# Recognizing a barnacle lectin-like protein with a helical minibinder

The site on C-type lectin domain family 4 member M-like, from Amphibalanus amphitrite, posed a problem of mixed chemistry. Acidic side chains, which are costly to strip of water, lay among aromatic rings that favor burial. An 85-residue minibinder had to accommodate both through its third and fourth helices.

Target sequence: MDAGTSTDICACPAGFSRCAGRCLMKLPQDQLNFTEAQEACGSLGAHLAVPRSTAENQCALSMAVGVDTWLGVSDRAVEGVYAAEDGGDPILLSSPFWGTGEPSDATGEFDCVQIWSNAWDDTLCSFNISSICQIRNCLTPECV

Starting binder: QSEPARELISIIEKALRESKGKLAEVVAYLEEFYRYAKENKDKMSREDKEVLLSALAKLLREQGKEIEVRRAIKERISAIIRELQ

Predicted starting complex, target first:
Amino acid sequence: MDAGTSTDICACPAGFSRCAGRCLMKLPQDQLNFTEAQEACGSLGAHLAVPRSTAENQCALSMAVGVDTWLGVSDRAVEGVYAAEDGGDPILLSSPFWGTGEPSDATGEFDCVQIWSNAWDDTLCSFNISSICQIRNCLTPECV
Amino acid sequence: QSEPARELISIIEKALRESKGKLAEVVAYLEEFYRYAKENKDKMSREDKEVLLSALAKLLREQGKEIEVRRAIKERISAIIRELQ
């Protein structure tokens, strides 16, 4: 049985910290555009972070520490539909994680989602900011 | 940087120093930026425009802390990008 052969399946890989049942890492590279950030997380077996609960969102906000930081959410593929890199459902416009009045892009140029001022905000995908990676296939909270 | 790009950077630098996050001040500087960019767009290279985008990003980050101001800056950056394309 694969699940029972190593207690390390409950531990985060080197460089990642466990928070709210996820393995998260703030990348040391702090000047990446959205595509570069996606690629950097991908090289680690991760994707850009996608908080799905208040606890997970607080983890990401705490790691950002007031620094503009990419999340794995964008509407580049379909305007107004915020697709998530975890392969789950799109992020709803009604999500409480959006900053007040966000997303605010009426013209379609601000397609990528960041943490800014402790909330989610749409911004230009070409901006160079910090990033948080999340391990794909993260284990359930019961393993912590 | 071309002369027009330097002038446009100067406008952003004034906005960063003087607006203090106030909507009317930021909008006035961005309208000045837009008019000058429109009049001089044929004199600027792609590299100039990349530097200008970086300056506009800094303005949004530093002056756009209140939602009304941030929204107004985003709208004007969008108009500037379309004008310079």
């Amino acid at each position: 049985m694969d699940a029972g052969t190593s207690t390390d399946i409950c531990a985060c890989p080197a460089g990642f910290s466990r928070c709210a049942g996820r393995c998260l890492m703030k990348l040391p590279q702090d000047q990446l555009n959205f595509t570069e950030a996606q690629e950097a997380c991908g090289s680690l077996g991760a994707h850009l972070a996608v908080p799905r609960s208040t606890a997970e969102n607080q983890c990401a906000l705490s790691m950002a520490v007031g620094v503009d930081t990419w999340l794995g959410v964008s509407d580049r593929a379909v305007e107004g539909v915020y697709a998530a890199e975890d392969g789950g459902d799109p992020i709803l416009l009604s999500s409480p994680f959006w900053g007040t009045g966000e997303p605010s892009d009426a013209t379609g140029e601000f397609d990528c989602v960041q943490i800014w001022s402790n909330a989610w905000d749409d911004t230009l995908c070409s901006f160079n900011i910090s990033s948080i990676c999340q391990i794909r296939n993260c284990l359930t909270p019961e393993c912590v | 940087q071309s002369e027009p790009a330097r002038e446009l950077i100067s406008i952003i630098e004034k906005a960063l120093r003087e607006s203090k996050g106030k909507l009317a001040e930021v909008v006035a500087y961005l309208e000045e930026f837009y008019r000058y960019a429109k009049e001089n767009k044929d004199k600027m290279s792609r590299e100039d425009k990349e530097v200008l985008l970086s300056a506009l990003a800094k303005l949004l980050r530093e002056q756009g802390k209140e939602i009304e101001v941030r929204r107004a800056i985003k709208e004007r950056i969008s108009a500037i990008i379309r004008e310079l394309q």

All structures and outcomes here were predicted by computation, and none was measured. Each round made substitutions in the binder and was compared with the parent sequence, the best design up to that point.

## Round 1: alanine 57 to glutamate, arginine 82 to lysine

Ala57, in helix 3, rested against the target's Phe127, while Arg82, in helix 4, formed a salt bridge with its Glu109. In this variant, predicted recognition was about equal to that of the parent sequence, which was retained. Glu57 added contact with the target's Leu124 and a hydrogen bond to Ser126, while Lys82 left Glu109 for Thr107. Gain and loss may have cancelled.

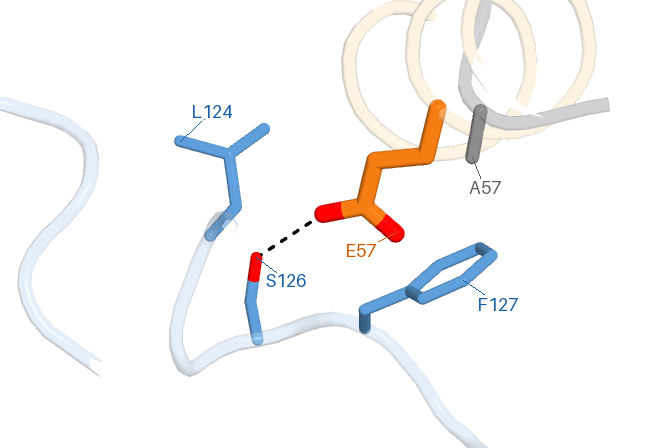
Alanine 57 to glutamate near Leu124, Ser126 and Phe127, with the old side chain gray, the new one orange and target residues blue. Only one of the repeated predictions is pictured each time, with dashes for its possible hydrogen bonds; only those that persist from model to model count as bonds in the text.

## Round 2: glycine 64 to methionine

Gly64, in a binder loop, grazed the target's Trp116. The predicted outcome was a loss, and no reliable binding geometry emerged. The loop may have needed glycine's backbone freedom.

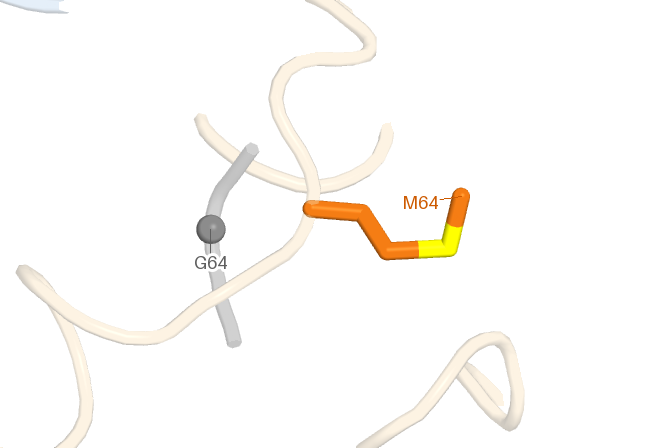
Glycine 64 to methionine, overlaid on the earlier pose, with no target residue close enough to draw.

## Round 3: leucine 53 to glutamate, serine 54 to asparagine

In helix 3, Leu53 brushed the target's Leu124, Ser126 and Phe127, and Ser54 had no lasting partner. The pair raised predicted affinity and was carried forward. Glu53 hydrogen-bonded to Ser126, while Asn54 lay against Phe127 and Asn128 and bonded to the latter's backbone. These polar anchors probably seated the helix better, since the binder's Ala57, Leu60 and Arg61 also gained contacts.

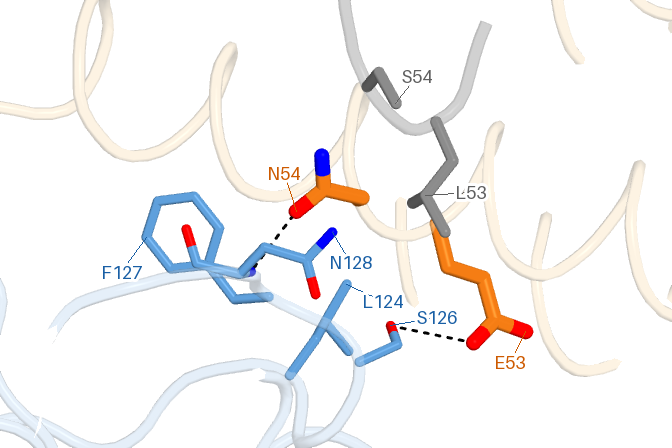
Leucine 53 to glutamate and serine 54 to asparagine, beside target Leu124, Ser126, Phe127 and Asn128.

## Round 4: glutamate 53 to leucine, lysine 58 to arginine

Glu53 held the target's Ser126, and Lys58 skimmed its Phe127. Relative to the parent sequence, modelled affinity was lowered. Leucine could not hydrogen-bond to the serine, Arg58 found no stable partner, and Asn54 lost its backbone bond. The missing polar anchors were a plausible cause.

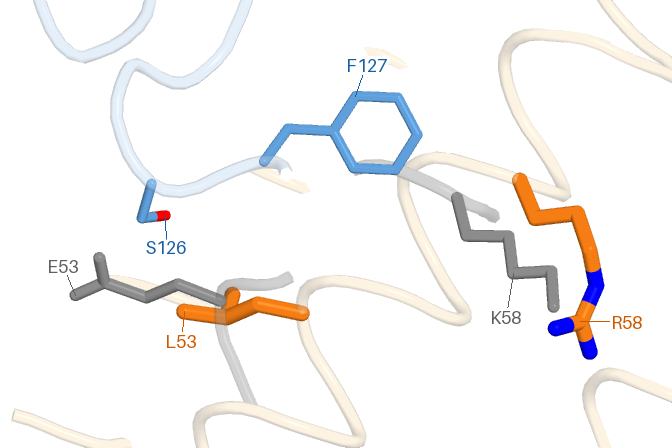
Glutamate 53 to leucine and lysine 58 to arginine, with target Ser126 and Phe127.

## Round 5: glutamate 53 to lysine

Here the partner of the target's Ser126 was replaced alone. The substitution probably left the binder holding the target less tightly. Lys53 made only glancing contact, and the binder's Ala57 and Leu60 lost packing. Together with the leucine variant, this suggested that the serine hydroxyl favored a hydrogen-bond acceptor.

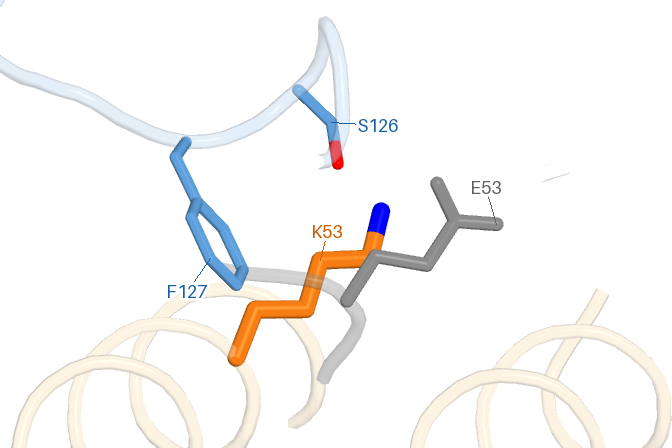
Glutamate 53 to lysine, near target Ser126 and Phe127.

## Round 6: leucine 60 to phenylalanine, arginine 82 to leucine

Leu60 leaned on the target's Phe110, and Arg82 paired with its Glu109. Predicted recognition was poorer than in the parent sequence. Phe60 reached both Phe110 and Phe127, but Leu82 touched Glu109 without balancing its charge, and the binder's Asn54, Ala57 and Arg61 lost contacts. The larger ring may have displaced helix 3, though either substitution could have been responsible.

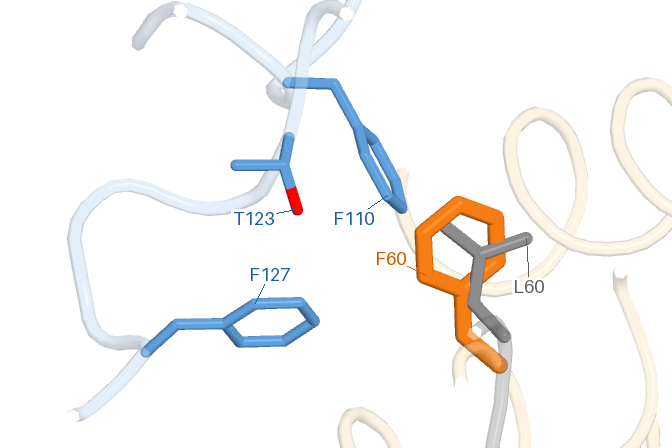
Leucine 60 to phenylalanine, among target Phe110, Thr123 and Phe127.

## Round 7: lysine 74 to isoleucine, serine 78 to histidine

In helix 4, Lys74 formed salt bridges with the target's Glu102, Asp121 and Asp122, and Ser78 hydrogen-bonded to its Thr107. The computed outcome was a large loss, with no dependable placement of the binder. Removing the positive charge from that acidic cluster was a likely cause, although histidine's bulk may have contributed.

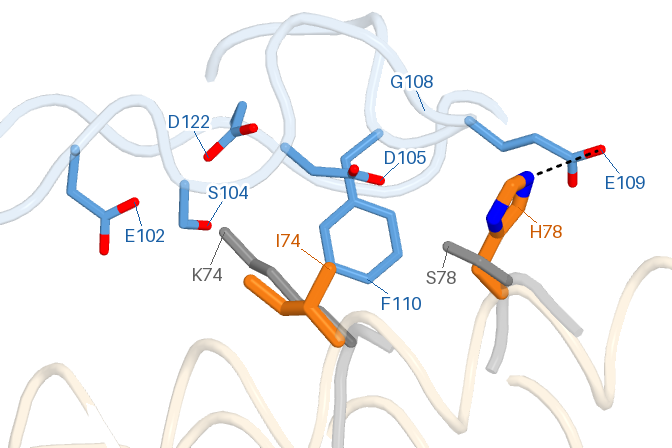
Lysine 74 to isoleucine and serine 78 to histidine, with target Glu102, Ser104, Asp105, Glu109, Phe110 and Asp122.

## Round 8: arginine 71 to histidine, isoleucine 81 to valine

Arg71 by now had no persistent contact, and Ile81 lay against the target's Leu124. These helix 4 substitutions raised predicted affinity and entered the parent sequence. His71 hydrogen-bonded to the target's Glu102 and Gly101 backbone, while Val81 kept Leu124 and added Glu109. The compact imidazole perhaps suited this loop better than a flexible arginine, but its share was not isolated.

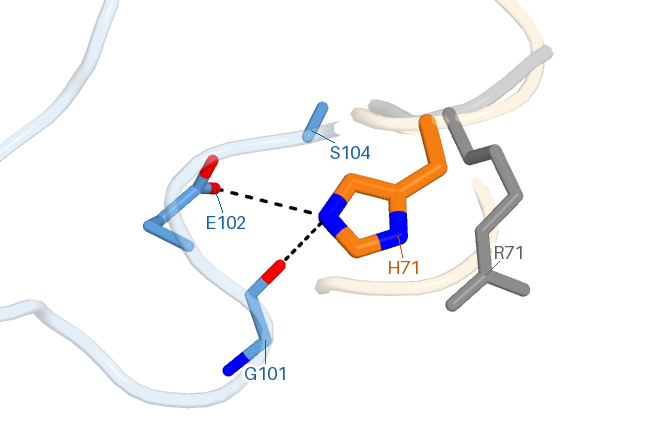
Arginine 71 to histidine, beside target Gly101, Glu102 and Ser104.

## Round 9: leucine 60 to phenylalanine, arginine 82 to leucine

This pair recurred in the new parent sequence, where Leu60 still met the target's Phe110 and Arg82 its Glu109 and Thr107. Modelled affinity was lowered. Phe60 gained no partner, the salt bridge disappeared, and Asn54 released the target's Asn128. New contacts from the binder's Ser78 apparently did not compensate.

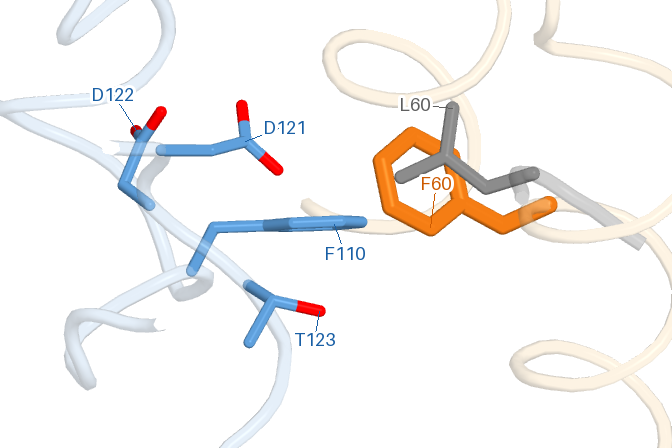
Leucine 60 to phenylalanine, with target Phe110, Asp121, Asp122 and Thr123.

## Round 10: alanine 57 to glutamate

Ala57 sat against the target's Leu124 and Phe127. The substitution was predicted to leave binding far weaker. Glu57 kept only Phe127, and the binder's Asn54 and Arg61 lost packing. In round 1, glutamate had been tolerated while bonded to the target's Ser126. With Glu53 now serving that hydroxyl, a second carboxylate may have been stranded beside a nonpolar surface.

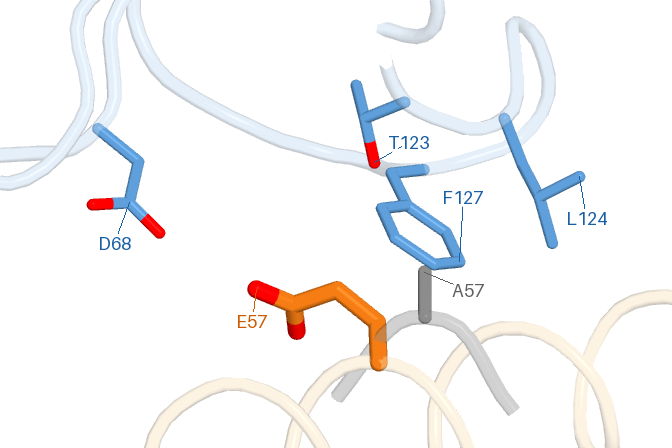
Alanine 57 to glutamate, near target Asp68, Thr123, Leu124 and Phe127.

## Round 11: arginine 61 to tyrosine

Arg61, in helix 3, touched the target's Phe127 and formed a salt bridge with its Asp68. Predicted recognition was greatly improved, and the variant became the parent sequence. Tyr61 nestled against the target's Trp116, Asp121, Thr123 and Phe127 and hydrogen-bonded to Gln114, Asp121 and Thr123. A ring tipped with a hydroxyl seemingly satisfied both chemistries of this pocket, outweighing the salt bridges lost at binder positions 61, 70 and 82.

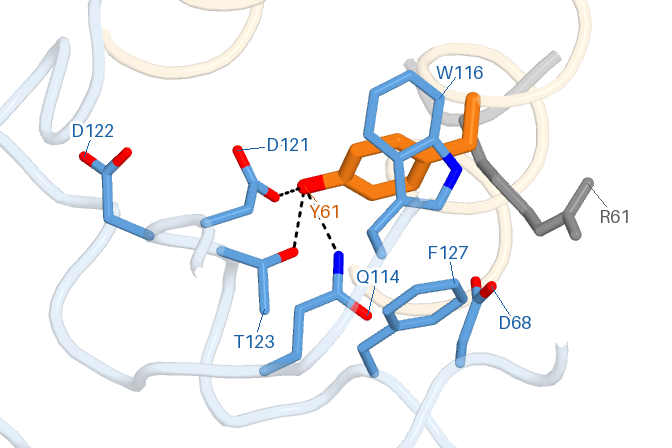
Arginine 61 to tyrosine, among target Asp68, Gln114, Trp116, Asp121, Thr123 and Phe127.

## Round 12: alanine 57 to valine, lysine 74 to asparagine

Ala57 touched the target's Phe127, and Lys74 engaged its acidic cluster, Ser104 and Phe110. Against the parent sequence, the predicted outcome was a heavy loss. Val57 added the target's Leu124, while Asn74 kept Ser104 and Phe110 but no salt bridges. Neutral polarity seemed a poor replacement for charge, though valine's effect was not separated.

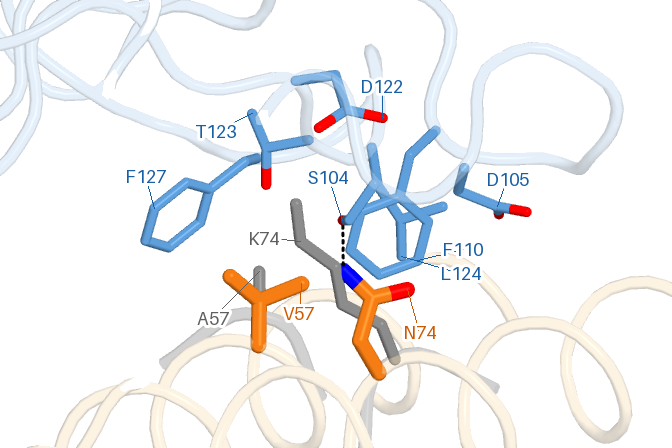
Lysine 74 to asparagine and alanine 57 to valine, with target Ser104, Phe110, Asp122, Leu124 and Phe127.

## Round 13: lysine 74 to serine

Lys74, which bridged the target's Glu102, Asp121 and Asp122, was now changed alone. The substitution sharply lowered predicted affinity. Ser74 retained only the contact with the target's Phe110. This was the clearest evidence that the clustered carboxylates needed a positive charge on a side chain long enough to reach them.

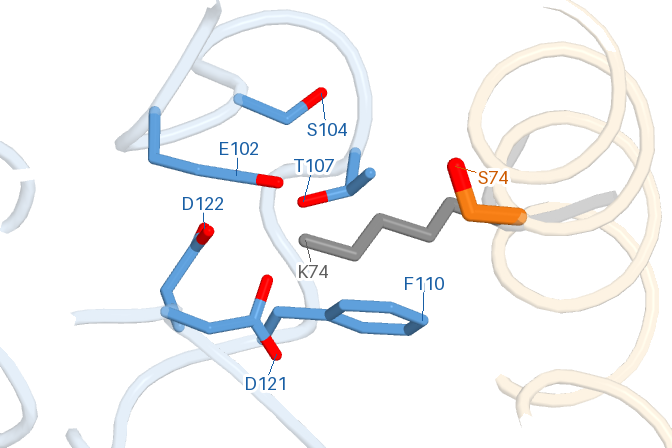
Lysine 74 to serine, facing target Glu102, Ser104, Phe110, Asp121 and Asp122.

## Round 14: asparagine 54 to tyrosine

Asn54 lay against the target's Phe127 and bonded to its Asn128 backbone. Modelled affinity fell far below that of the parent sequence, and the binder found no convincing pose. The ring was probably too large for a position where a small amide approached the target's main chain.

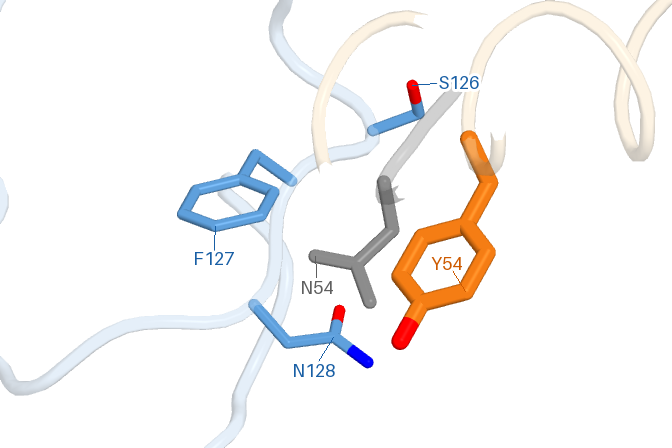
Asparagine 54 to tyrosine, beside target Ser126, Phe127 and Asn128.

## Round 15: tyrosine 61 to arginine, arginine 82 to lysine

Tyr61 filled the pocket by the target's Trp116, and Arg82 rested on its Glu109. The pair was predicted to leave the binder attached much less tightly. Arg61 regained the target's Asp68 but lacked tyrosine's hydrogen bonds, while Lys82 scarcely reached Glu109. Because this reversed round 11, position 61 probably explained most of the decline.

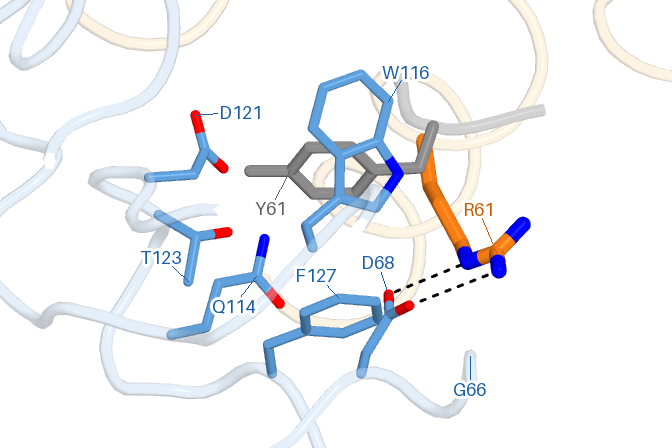
Tyrosine 61 to arginine, with target Asp68, Gln114, Trp116, Asp121, Thr123 and Phe127.

## Round 16: isoleucine 67 to serine, lysine 74 to valine

Ile67, in helix 4, contacted the target's Thr100, and Lys74 held its acidic cluster. Computed recognition was far poorer, with no trustworthy arrangement of the complex. The result matched every other removal of Lys74, so the importance of Ile67 remained unresolved.

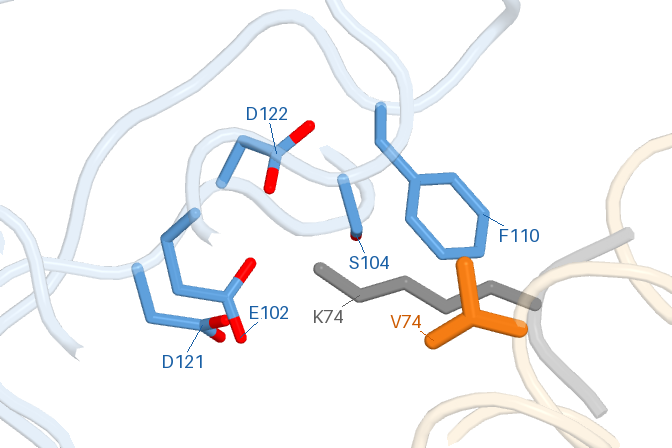
Lysine 74 to valine, near target Glu102, Ser104, Phe110, Asp121 and Asp122.

## Round 17: tyrosine 61 to threonine, histidine 71 to arginine

Tyr61 bonded to the target's Gln114, Asp121 and Thr123, and His71 to its Glu102. The predicted outcome was a loss. Thr61 still touched the target's Trp116 and Phe127, but its hydroxyl bonded to Asp68, presumably lacking tyrosine's reach. Arg71 made no consistent contact, so both substitutions may have contributed.

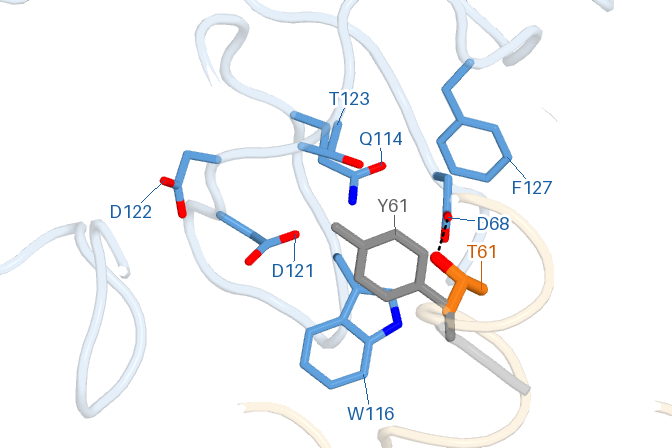
Tyrosine 61 to threonine, among target Asp68, Gln114, Trp116, Asp121, Thr123 and Phe127.

## What the target favored

The best design was that of round 11, carrying Glu53, Asn54, Tyr61, His71 and Val81. It was predicted to bind far better than the starting binder, through a confidently modelled interface.

Final binder: QSEPARELISIIEKALRESKGKLAEVVAYLEEFYRYAKENKDKMSREDKEVLENALAKLLYEQGKEIEVRHAIKERISAIVRELQ

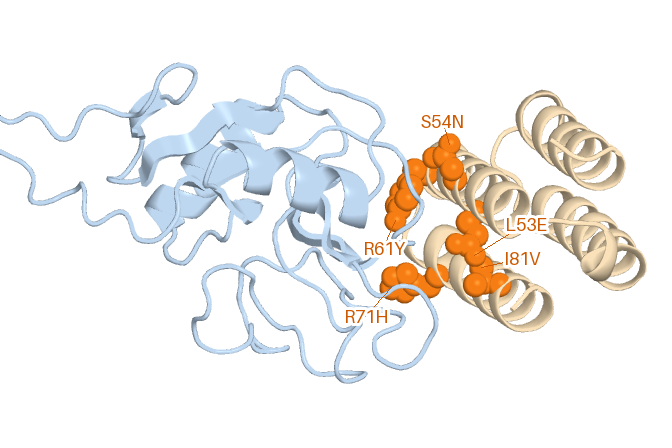
The final complex, with the target pale blue, the binder pale orange and side chains differing from the start as orange spheres.

Above all, the predictions favored a long cation at binder position 74, facing the target's Glu102, Asp121 and Asp122, and a hydroxyl-bearing aromatic at 61, packed between Trp116 and Phe127 and bonded to the polar groups nearby. They also favored an acceptor at 53 for the target's Ser126 and a small amide at 54 for its Asn128 backbone. Histidine at 71 and valine at 81 were supported only as a pair, while Ala57 and Leu60 supplied modest nonpolar contact with the target's Phe127 and Phe110.

The predictions weighed against neutral residues at 74, arginine in place of Tyr61, a large ring at 54, glutamate at 57 alongside Glu53, methionine at loop position 64, and phenylalanine at 60 combined with leucine at 82.